The target is an ABM domain-containing protein from Bacteria, with residues numbered in order along the chain: MSLKLIATLTFPADQQDKAQEVLVELIEKSQADQGCLQYECFAVDKNVAEGEPVPEGDFVVLEEWWDEEALDVHVASEHFQAFLGAFAEGEIGLKIQRLNKLD
The binder is a nanobody, numbered the same way, and its starting sequence is: EVQLVESGGGLVQPGGSLRLSCAASGFSFALSVIAWFRQAPGKEREGVSGIILLNGITYYADSVKGRFTISSDNAKNTVYLQMNSLRPEDTAVYYCARGFLDGWYTLDPSEYDYWGKGTLVTVSS

A model of the two together, with the target as the first chain:
Amino acid sequence: MSLKLIATLTFPADQQDKAQEVLVELIEKSQADQGCLQYECFAVDKNVAEGEPVPEGDFVVLEEWWDEEALDVHVASEHFQAFLGAFAEGEIGLKIQRLNKLD
Amino acid sequence: EVQLVESGGGLVQPGGSLRLSCAASGFSFALSVIAWFRQAPGKEREGVSGIILLNGITYYADSVKGRFTISSDNAKNTVYLQMNSLRPEDTAVYYCARGFLDGWYTLDPSEYDYWGKGTLVTVSS
């Protein structure tokens, strides 16, 4: 059974442009990873009505992988490691949710 | 197949030290949070310590801070718990558990999807 994930990413407020540039490169290379069925990144829409709470997260990645092993290889890849290395320790906030399809 | 195998439990005197290991396989190690939980007879399972493998950030229950150290060897897919200055109250079956990174550090058992079978630690004279 495939792994369906939502990854929510948060970056320092003063590094948003850098984060977007690094993510665009990561997306293209991740889509080519063996066992990648989906890898699409979206910016969280922060345009909310006055007085409403701003949504959590800066970017969301919709992912699907063949299995845990495919995901593990992706994480070990040069492009994923380069993404992590573009930021100092602890600067990337990452939250992952595993999804189960409703029938 | 996902497996978490604990080892290193045993009998030790108060004030002694013990090192637990958790060997992991069958899942994405780097995107995992690995945590140690313990359960003493007649008590609920409680969180001890955890490590976020992606960035190396660690967290601890207040009762073990300064005595226990969690660490990882990512090349061996193994997490360690160094337990120093052991007390009789530390006697329990120790379990390692895996969850996906959720952005907030937690020792809530419901956040973990895979569990080892446990290793017994007994602290007694």
Every structure and every outcome below is computed, not measured: what a sequence change does is inferred from how a structure prediction model rates the interface.

Start in CDR3, the long third loop of the nanobody. Position 103 holds glycine, which has no side chain at all. What happens with G to F at position 103, which puts a large aromatic ring there?

Result: predicted binding is improved, and the mutant becomes the baseline. The starting design has no confidently predicted placement on the target, so there are no reliable old contacts to compare. With the replacement, binder F103 packs against target I92, G93 and L94, and its backbone pairs with the backbone of target L94 through a hydrogen bond. A likely reason is that the ring gives the loop a greasy surface to set against target I92 and L94, which glycine cannot offer.

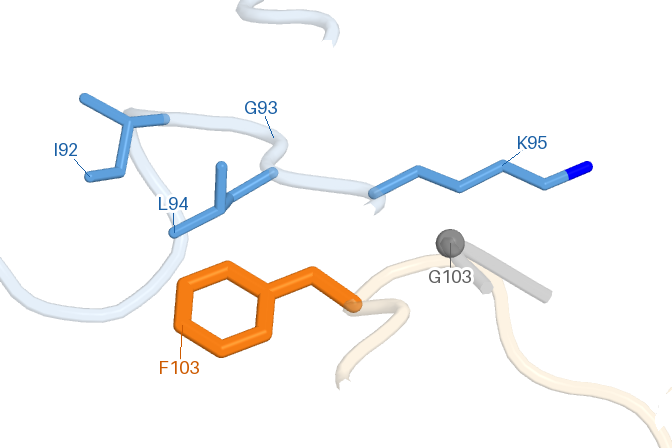
G103F in close-up, with the old residue in gray, the new side chain in orange and target residues I92, G93, L94 and K95 in blue. These views use one predicted model apiece and draw its polar contacts as dashes; the text goes by what most predictions agree on, which may be fewer bonds.

The next residue along CDR3 is also a large aromatic. What does W to D at position 104 do, trading a broad, mostly greasy side chain for a small, negatively charged one?

Result: predicted binding is improved by a large margin, and D104 joins F103 in the baseline. The contacts do not explain this. Binder W104 packs on target T10, G93, L94 and K95, while D104 makes no steady contact with the target. The one gain is in CDR1, where binder A30 now packs on target V75, and that seems too small to account for so large a change. The lesson is a modest one: a side chain that touches the target is not necessarily helping.

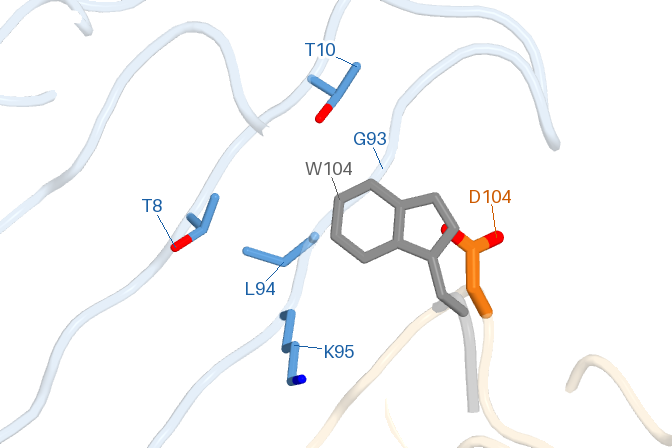
W104D in close-up, with target residues T8, T10, G93, L94 and K95.

Now step back to position 101, still in CDR3, where the baseline has leucine. How does the design respond to L to K at position 101, which keeps a long side chain but ends it in a positive charge?

Result: the mutant ranks far lower, and the baseline keeps L101. In the baseline, binder L101 packs on target L94 and I96, and its backbone shares a hydrogen bond with the backbone of I96. With lysine, the model no longer settles on a confident placement, so no new contacts can be read. The probable reason is that a charged group is poorly suited to a spot between two greasy target side chains.

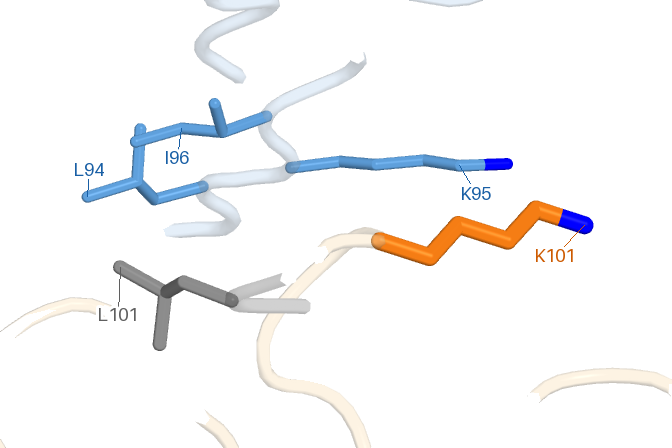
L101K in close-up, with the mutant laid onto the earlier design's pose and target residues L94, K95 and I96 shown.

Position 100, one residue earlier in CDR3, holds phenylalanine. Does F to Y at position 100, which keeps the ring and adds a hydroxyl group, change anything?

Result: predicted binding is essentially unchanged, and F100 stays in the baseline. Binder F100 packs on target L5, I96 and R98. Y100 keeps I96 and R98 and adds a hydrogen bond to target R98, but loses L5. In CDR1, binder A30 also loses its contact with target V75, and binder L31 loses target I96. One reading is that the polar gain and the greasy losses roughly cancel.

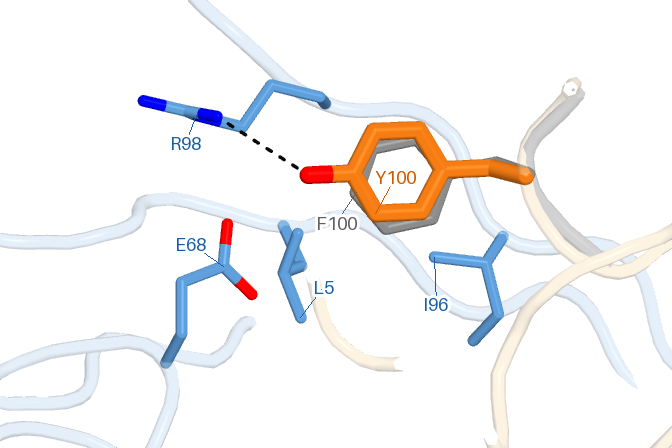
F100Y in close-up, with target residues L5, E68, I96 and R98.

Move to CDR2, the second loop, where position 54 holds leucine. What if the greasy side chain becomes a bulkier, aromatic one, L to F at position 54?

Result: predicted binding is sharply reduced, and L54 remains. In the baseline, binder L54 packs on target F80 and L84, both on a helix. F54 keeps L84 but loses F80, and nearby binder I57 loses its contact with target E89. The larger, flatter ring probably does not fit the space that leucine fills, even though it is just as greasy.

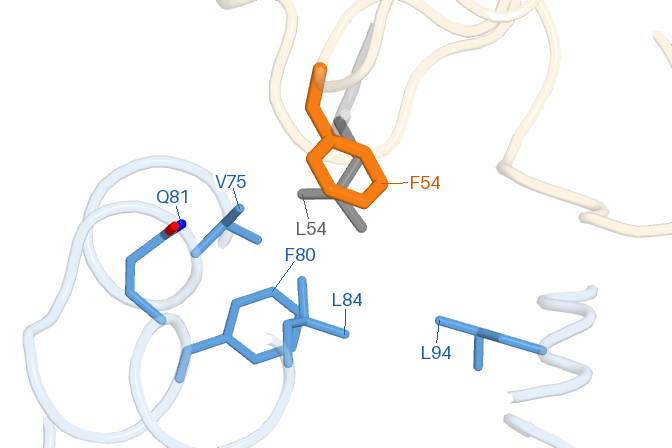
L54F in close-up, with target residues V75, F80, Q81, L84 and L94.

Stay at the same position. What about L to Q at position 54, a side chain of similar length that ends in a polar amide?

Result: this mutant also ranks far lower, and the baseline is unchanged. Q54 only grazes target L84 and loses target F80. Elsewhere, binder S28 loses both of its hydrogen bonds, one from its backbone to target E68 and one to target D72, and binder A30 lets go of target V75. There are gains too: binder R98 forms a salt bridge with target E68, and binder F100 packs on target L71. However, binder D113 now sits near E68, which carries the same negative charge. The simplest inference is that a polar amide is a poor partner for F80 and L84.

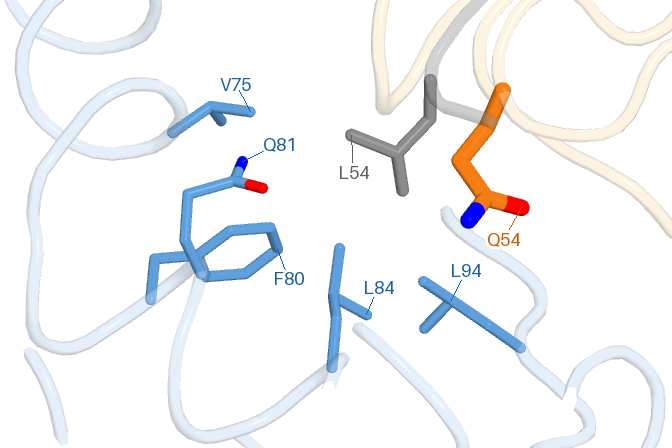
L54Q in close-up, with target residues V75, F80, Q81, L84 and L94.

Next comes CDR1, the first loop, beginning at position 26. What follows from G to L at position 26, which gives a bare glycine a greasy side chain?

Result: predicted binding holds level, and G26 is kept. Binder G26 has only a marginal contact with target E68, and L26 has no steady contact with the target. The neighbors do shift. Binder F27 picks up target L3, E68 and R98, while binder S28 loses its hydrogen bonds to target E68 and D72 and its packing on target L71. These gains and losses may offset each other, although the contacts alone cannot prove it.

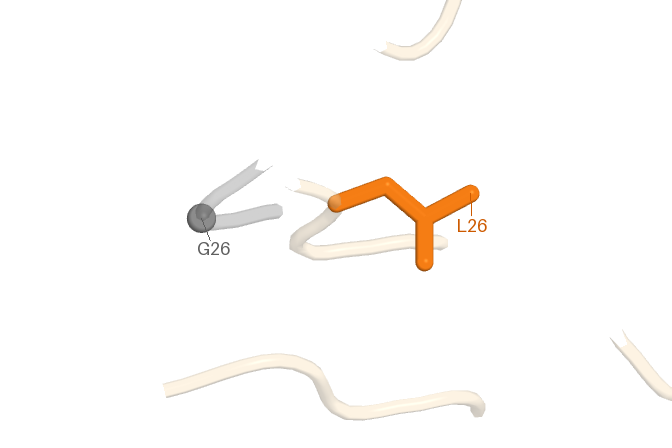
G26L in close-up, where no target residue lies close enough to be drawn.

Two places further on in CDR1 sits a small polar serine. Can a long, positively charged side chain do better near a helix that carries acidic residues? The replacement is S to R at position 28.

Result: predicted binding is reduced, and S28 stays. Binder S28 has three links to the target helix: a backbone hydrogen bond to E68, a hydrogen bond to D72, and packing on L71. R28 merely brushes E68 and D72. Opposite charges are available, yet no salt bridge appears, so the long side chain seems to give up serine's close contacts without a replacement for them.

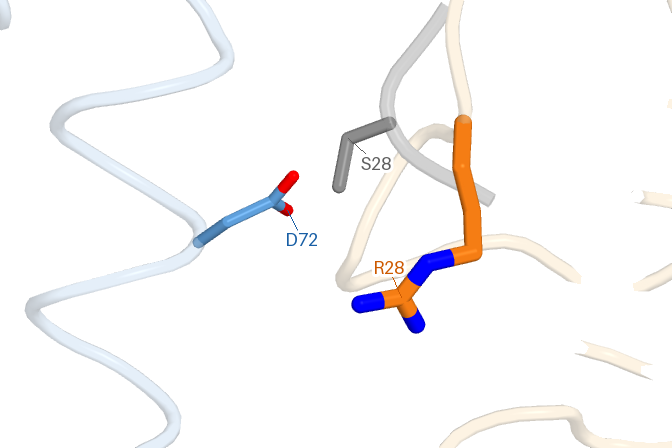
S28R in close-up, with the old binder laid onto the new pose and target residue D72 shown.

Return to CDR3, where position 102 holds aspartate. How much does one extra carbon matter when the negative charge is kept, as in D to E at position 102?

Result: it matters a great deal in the model. The mutant ranks far lower, and the baseline keeps D102. Both binder D102 and its replacement E102 pack on target K95, a positively charged residue, so the listed contact is the same before and after. The contacts therefore do not explain the drop. A cautious inference is that the shorter acid suits the space here better than the longer one.

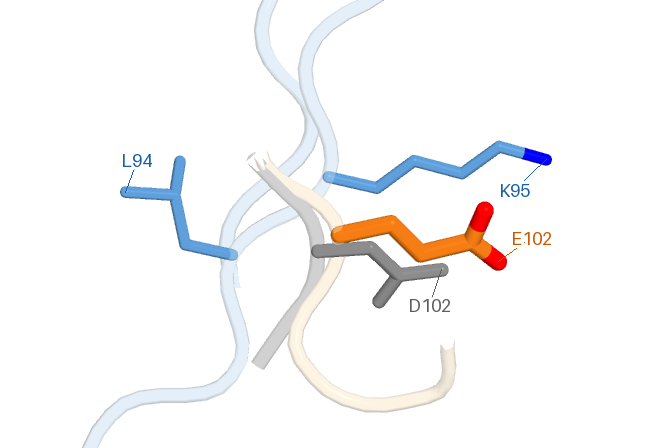
D102E in close-up, with target residues L94 and K95.

Consider F27, near the start of CDR1. What does F to L at position 27 do, swapping an aromatic ring for a smaller greasy side chain?

Result: predicted binding is about the same, and F27 stays. Binder F27 hardly meets the target, with only a light touch on E68, and L27 touches E68 and D72 just as lightly. Further away, binder R98 gains a salt bridge with target E68 and binder F100 gains packing on target L3, while binder L54 loses target F80. With so little contact at position 27 itself, a small effect is plausible.

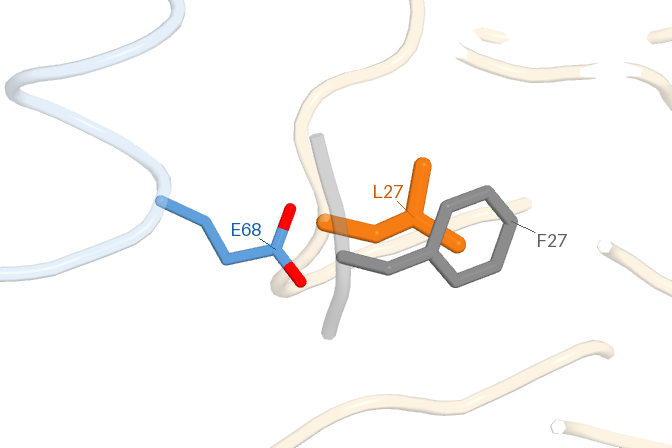
F27L in close-up, with target residue E68.

Position 103 now carries phenylalanine. Would an even larger aromatic serve as well there? The replacement is F to W at position 103.

Result: predicted binding is strongly reduced, and F103 is retained. Binder F103 packs on target I92, G93 and L94. W103 still packs on L94 and keeps the backbone hydrogen bond with it, but loses I92 and G93. The wider double ring is probably too big for this spot, so extra aromatic surface brings no benefit.

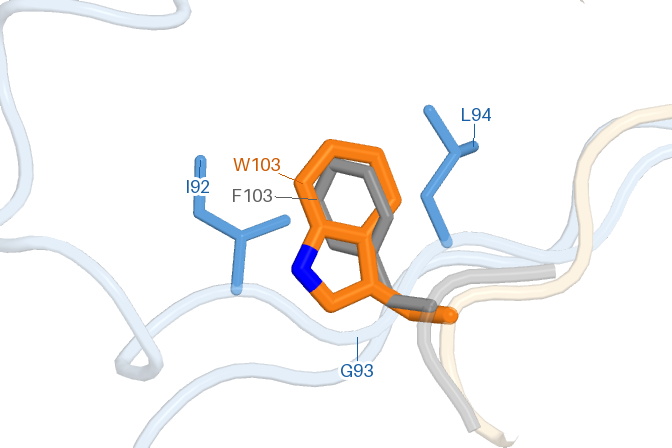
F103W in close-up, with target residues I92, G93 and L94.

The same kind of enlargement can be tried at position 100, also in CDR3. What does F to W at position 100 do?

Result: predicted binding is improved, and W100 enters the baseline alongside F103 and D104. Binder F100 packs on target L5, I96 and R98. W100 keeps all three and adds L71, on the neighboring helix. The larger ring system likely finds room here to cover more of the target's greasy surface.

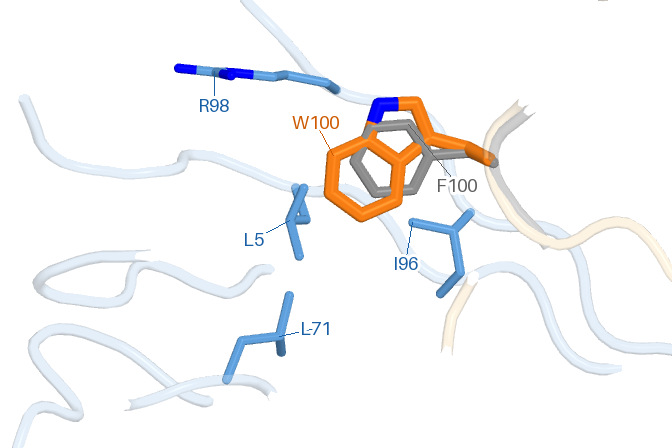
F100W in close-up, with target residues L5, L71, I96 and R98.

With this new baseline, go back to position 102. What happens with D to P at position 102, which removes the charge and puts in a rigid residue?

Result: the mutant ranks far lower, and D102 stays. Binder D102 packs on target K95, whereas P102 only skims L94 and K95. The disturbance spreads: binder L54 loses target F80, binder I57 loses E89, and binder F103 trades I92 for T8. Binder R98 gains a salt bridge with target E68, and W100 gains packing on L3, but the prediction still falls. Proline's stiffness may force the loop into a less suitable shape.

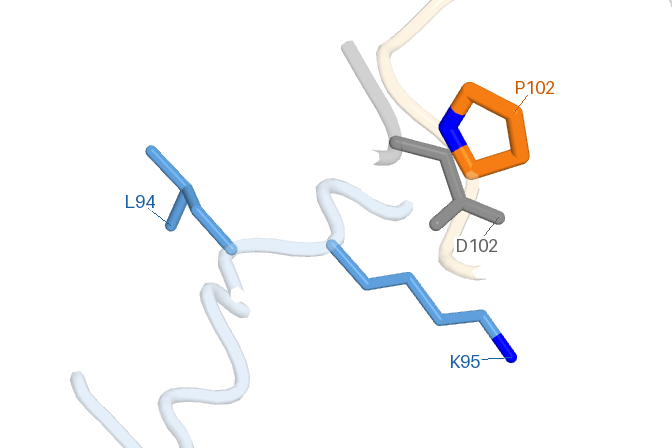
D102P in close-up, with target residues L94 and K95.

At position 101, lysine has already been tried. What about a side chain that stays greasy but gains a ring, L to F at position 101?

Result: predicted binding drops by a large amount, and L101 remains. Binder L101 packs on target L94 and I96 and shares a backbone hydrogen bond with I96. F101 keeps only the packing on L94. Its neighbors suffer as well: binder D102 loses K95, and binder F103 loses its backbone hydrogen bond with L94. In CDR1, the backbone of binder A30 gains a hydrogen bond to target D72. The bulkier ring appears to push this stretch of loop away from the target strand.

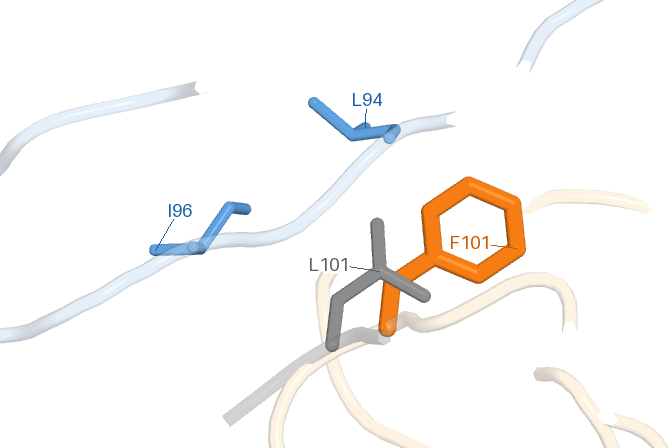
L101F in close-up, with target residues L94 and I96.

In the current baseline, binder S28 in CDR1 still faces the helix. Can a large greasy ring make better use of the place, with S to F at position 28?

Result: predicted binding is reduced, and S28 is kept. Binder S28 packs on target L71 and hydrogen bonds to D72. F28 holds on to L71 and adds L3 and E68, but the hydrogen bond to D72 is gone. More contact does not mean a better rank here, perhaps because a greasy ring is a poor match for the acidic residues around it.

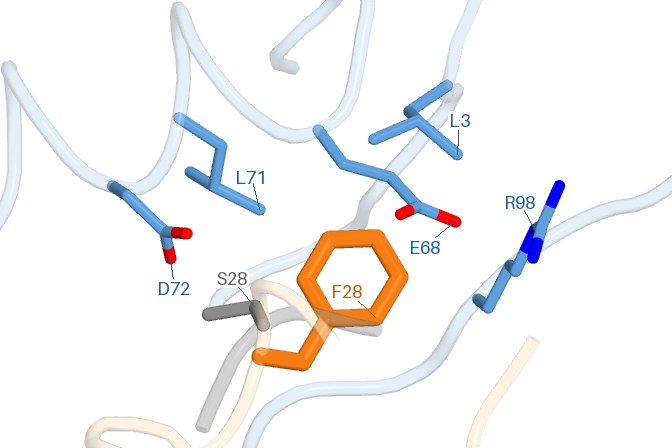
S28F in close-up, with target residues L3, E68, L71, D72 and R98.

Position 102 comes up again. What if the small acid gives way to a large, uncharged aromatic, D to F at position 102?

Result: the mutant ranks far lower, and the baseline keeps D102. Binder F102 packs on target K95, just as D102 does. What differs is the character of the contact: the negative charge that suits a positive lysine is gone, and a bulky ring takes its place. Either change could contribute, and this mutant cannot separate them.

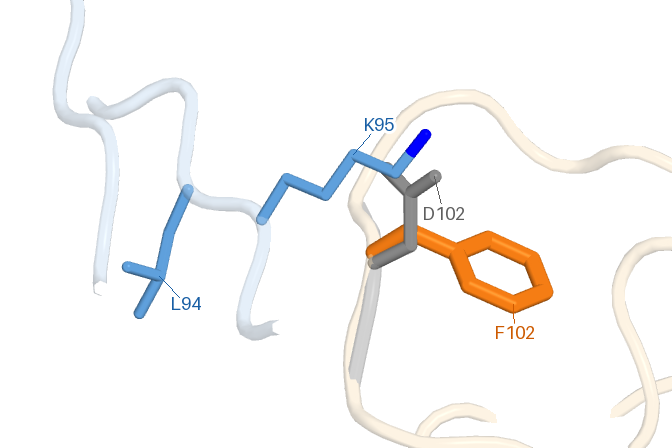
D102F in close-up, with target residues L94 and K95.

Then take size largely out of the question. How does D to V at position 102 fare, with a side chain close to aspartate in bulk but greasy and uncharged?

Result: predicted binding is again greatly reduced, and D102 stays. Binder V102 still packs on target K95, so the contact list shows no loss. Because valine is similar in size to aspartate, the missing negative charge is the more likely cause.

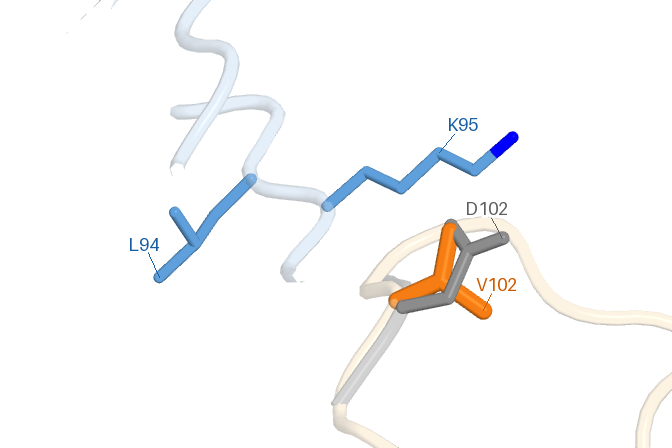
D102V in close-up, with target residues L94 and K95.

What if position 103 returns to its original residue, now that W100 and D104 are both in place? The replacement is F to G at position 103.

Result: predicted binding is sharply reduced, and F103 stays. Binder F103's packing on target I92, G93 and L94 disappears, along with its backbone hydrogen bond to L94, and G103 has only a faint contact with K95. Other parts of the binder shift too. L54 swaps target F80 for L94, A30 loses V75, and S28 packs on D72 instead of hydrogen bonding to it. Binder R98 does gain a salt bridge with target E68. The aromatic ring seems to help hold the predicted pose together.

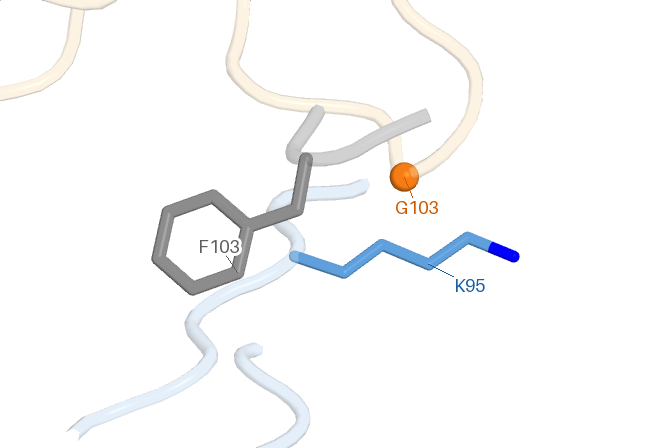
F103G in close-up, with the old binder laid onto the new pose and target residue K95 shown.

One more question concerns position 28. Does an aromatic ring that also carries a hydroxyl group, S to Y, combine the virtues of both kinds of side chain?

Result: predicted binding is reduced, and the baseline keeps S28. Binder Y28 packs on target L3, E68 and L71, the same set that F28 reaches, and it too lacks the hydrogen bond to D72. Having a hydroxyl is evidently not enough, and the bulk of the ring is the likely obstacle.

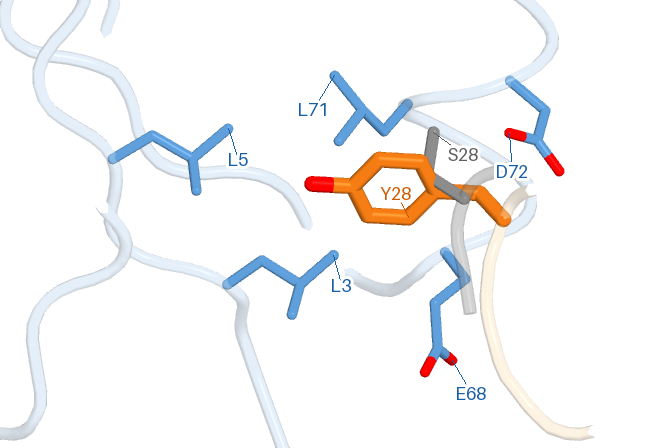
S28Y in close-up, with target residues L3, L5, E68, L71 and D72.

The best design overall is therefore the baseline that carries F103, D104 and W100. It ranks far higher than the starting design, and its interface is confidently predicted: EVQLVESGGGLVQPGGSLRLSCAASGFSFALSVIAWFRQAPGKEREGVSGIILLNGITYYADSVKGRFTISSDNAKNTVYLQMNSLRPEDTAVYYCARGWLDFDYTLDPSEYDYWGKGTLVTVSS

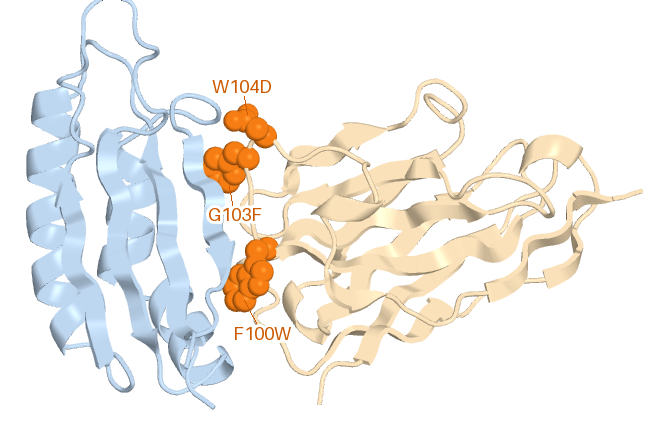
The whole final complex, with the target in pale blue, the binder in pale orange, and the side chains that differ from the start as orange spheres.

What does this target want from a binder? The predictions favor a CDR3 that lies along the target strand from G93 to R98, with each position asking for something different. Position 100 favors a broad aromatic: tryptophan ranks above phenylalanine, and tyrosine about equals phenylalanine. Position 101 favors leucine, which sits against target L94 and I96, while a positive charge or a larger ring there costs a great deal. Position 102 favors aspartate beside target K95. Glutamate, proline, phenylalanine and valine all rank far lower, so both the negative charge and the short side chain seem to count. Position 103 favors phenylalanine against target I92, G93 and L94, since glycine offers too little and tryptophan apparently too much. Position 104 favors aspartate over tryptophan, for reasons the contacts do not reveal.

The other loops address the target's helices. In CDR2, position 54 favors leucine against target F80 and L84, and both a polar amide and an aromatic ring there are strongly disfavored. In CDR1, position 28 favors a small serine near target L71 and D72, while arginine, phenylalanine and tyrosine all rank lower. Serine's hydrogen bond to D72 should not be given all the credit, because the G26L mutant loses it without a change in rank. Positions 26 and 27 tolerate the replacements tried and seem to matter less.

The things to avoid follow from this. The predictions warn against charge or polarity where the target is greasy, against losing the acid beside K95, and against assuming that a bigger side chain is a better one. Enlarging the ring helps at position 100 and hurts at position 103, only three residues away. Nor is a longer list of contacts a reliable guide: F28 touches more of the target than S28 and ranks lower, while D104 touches nothing steadily and ranks far higher than W104. Whether any of these designs really binds remains to be tested.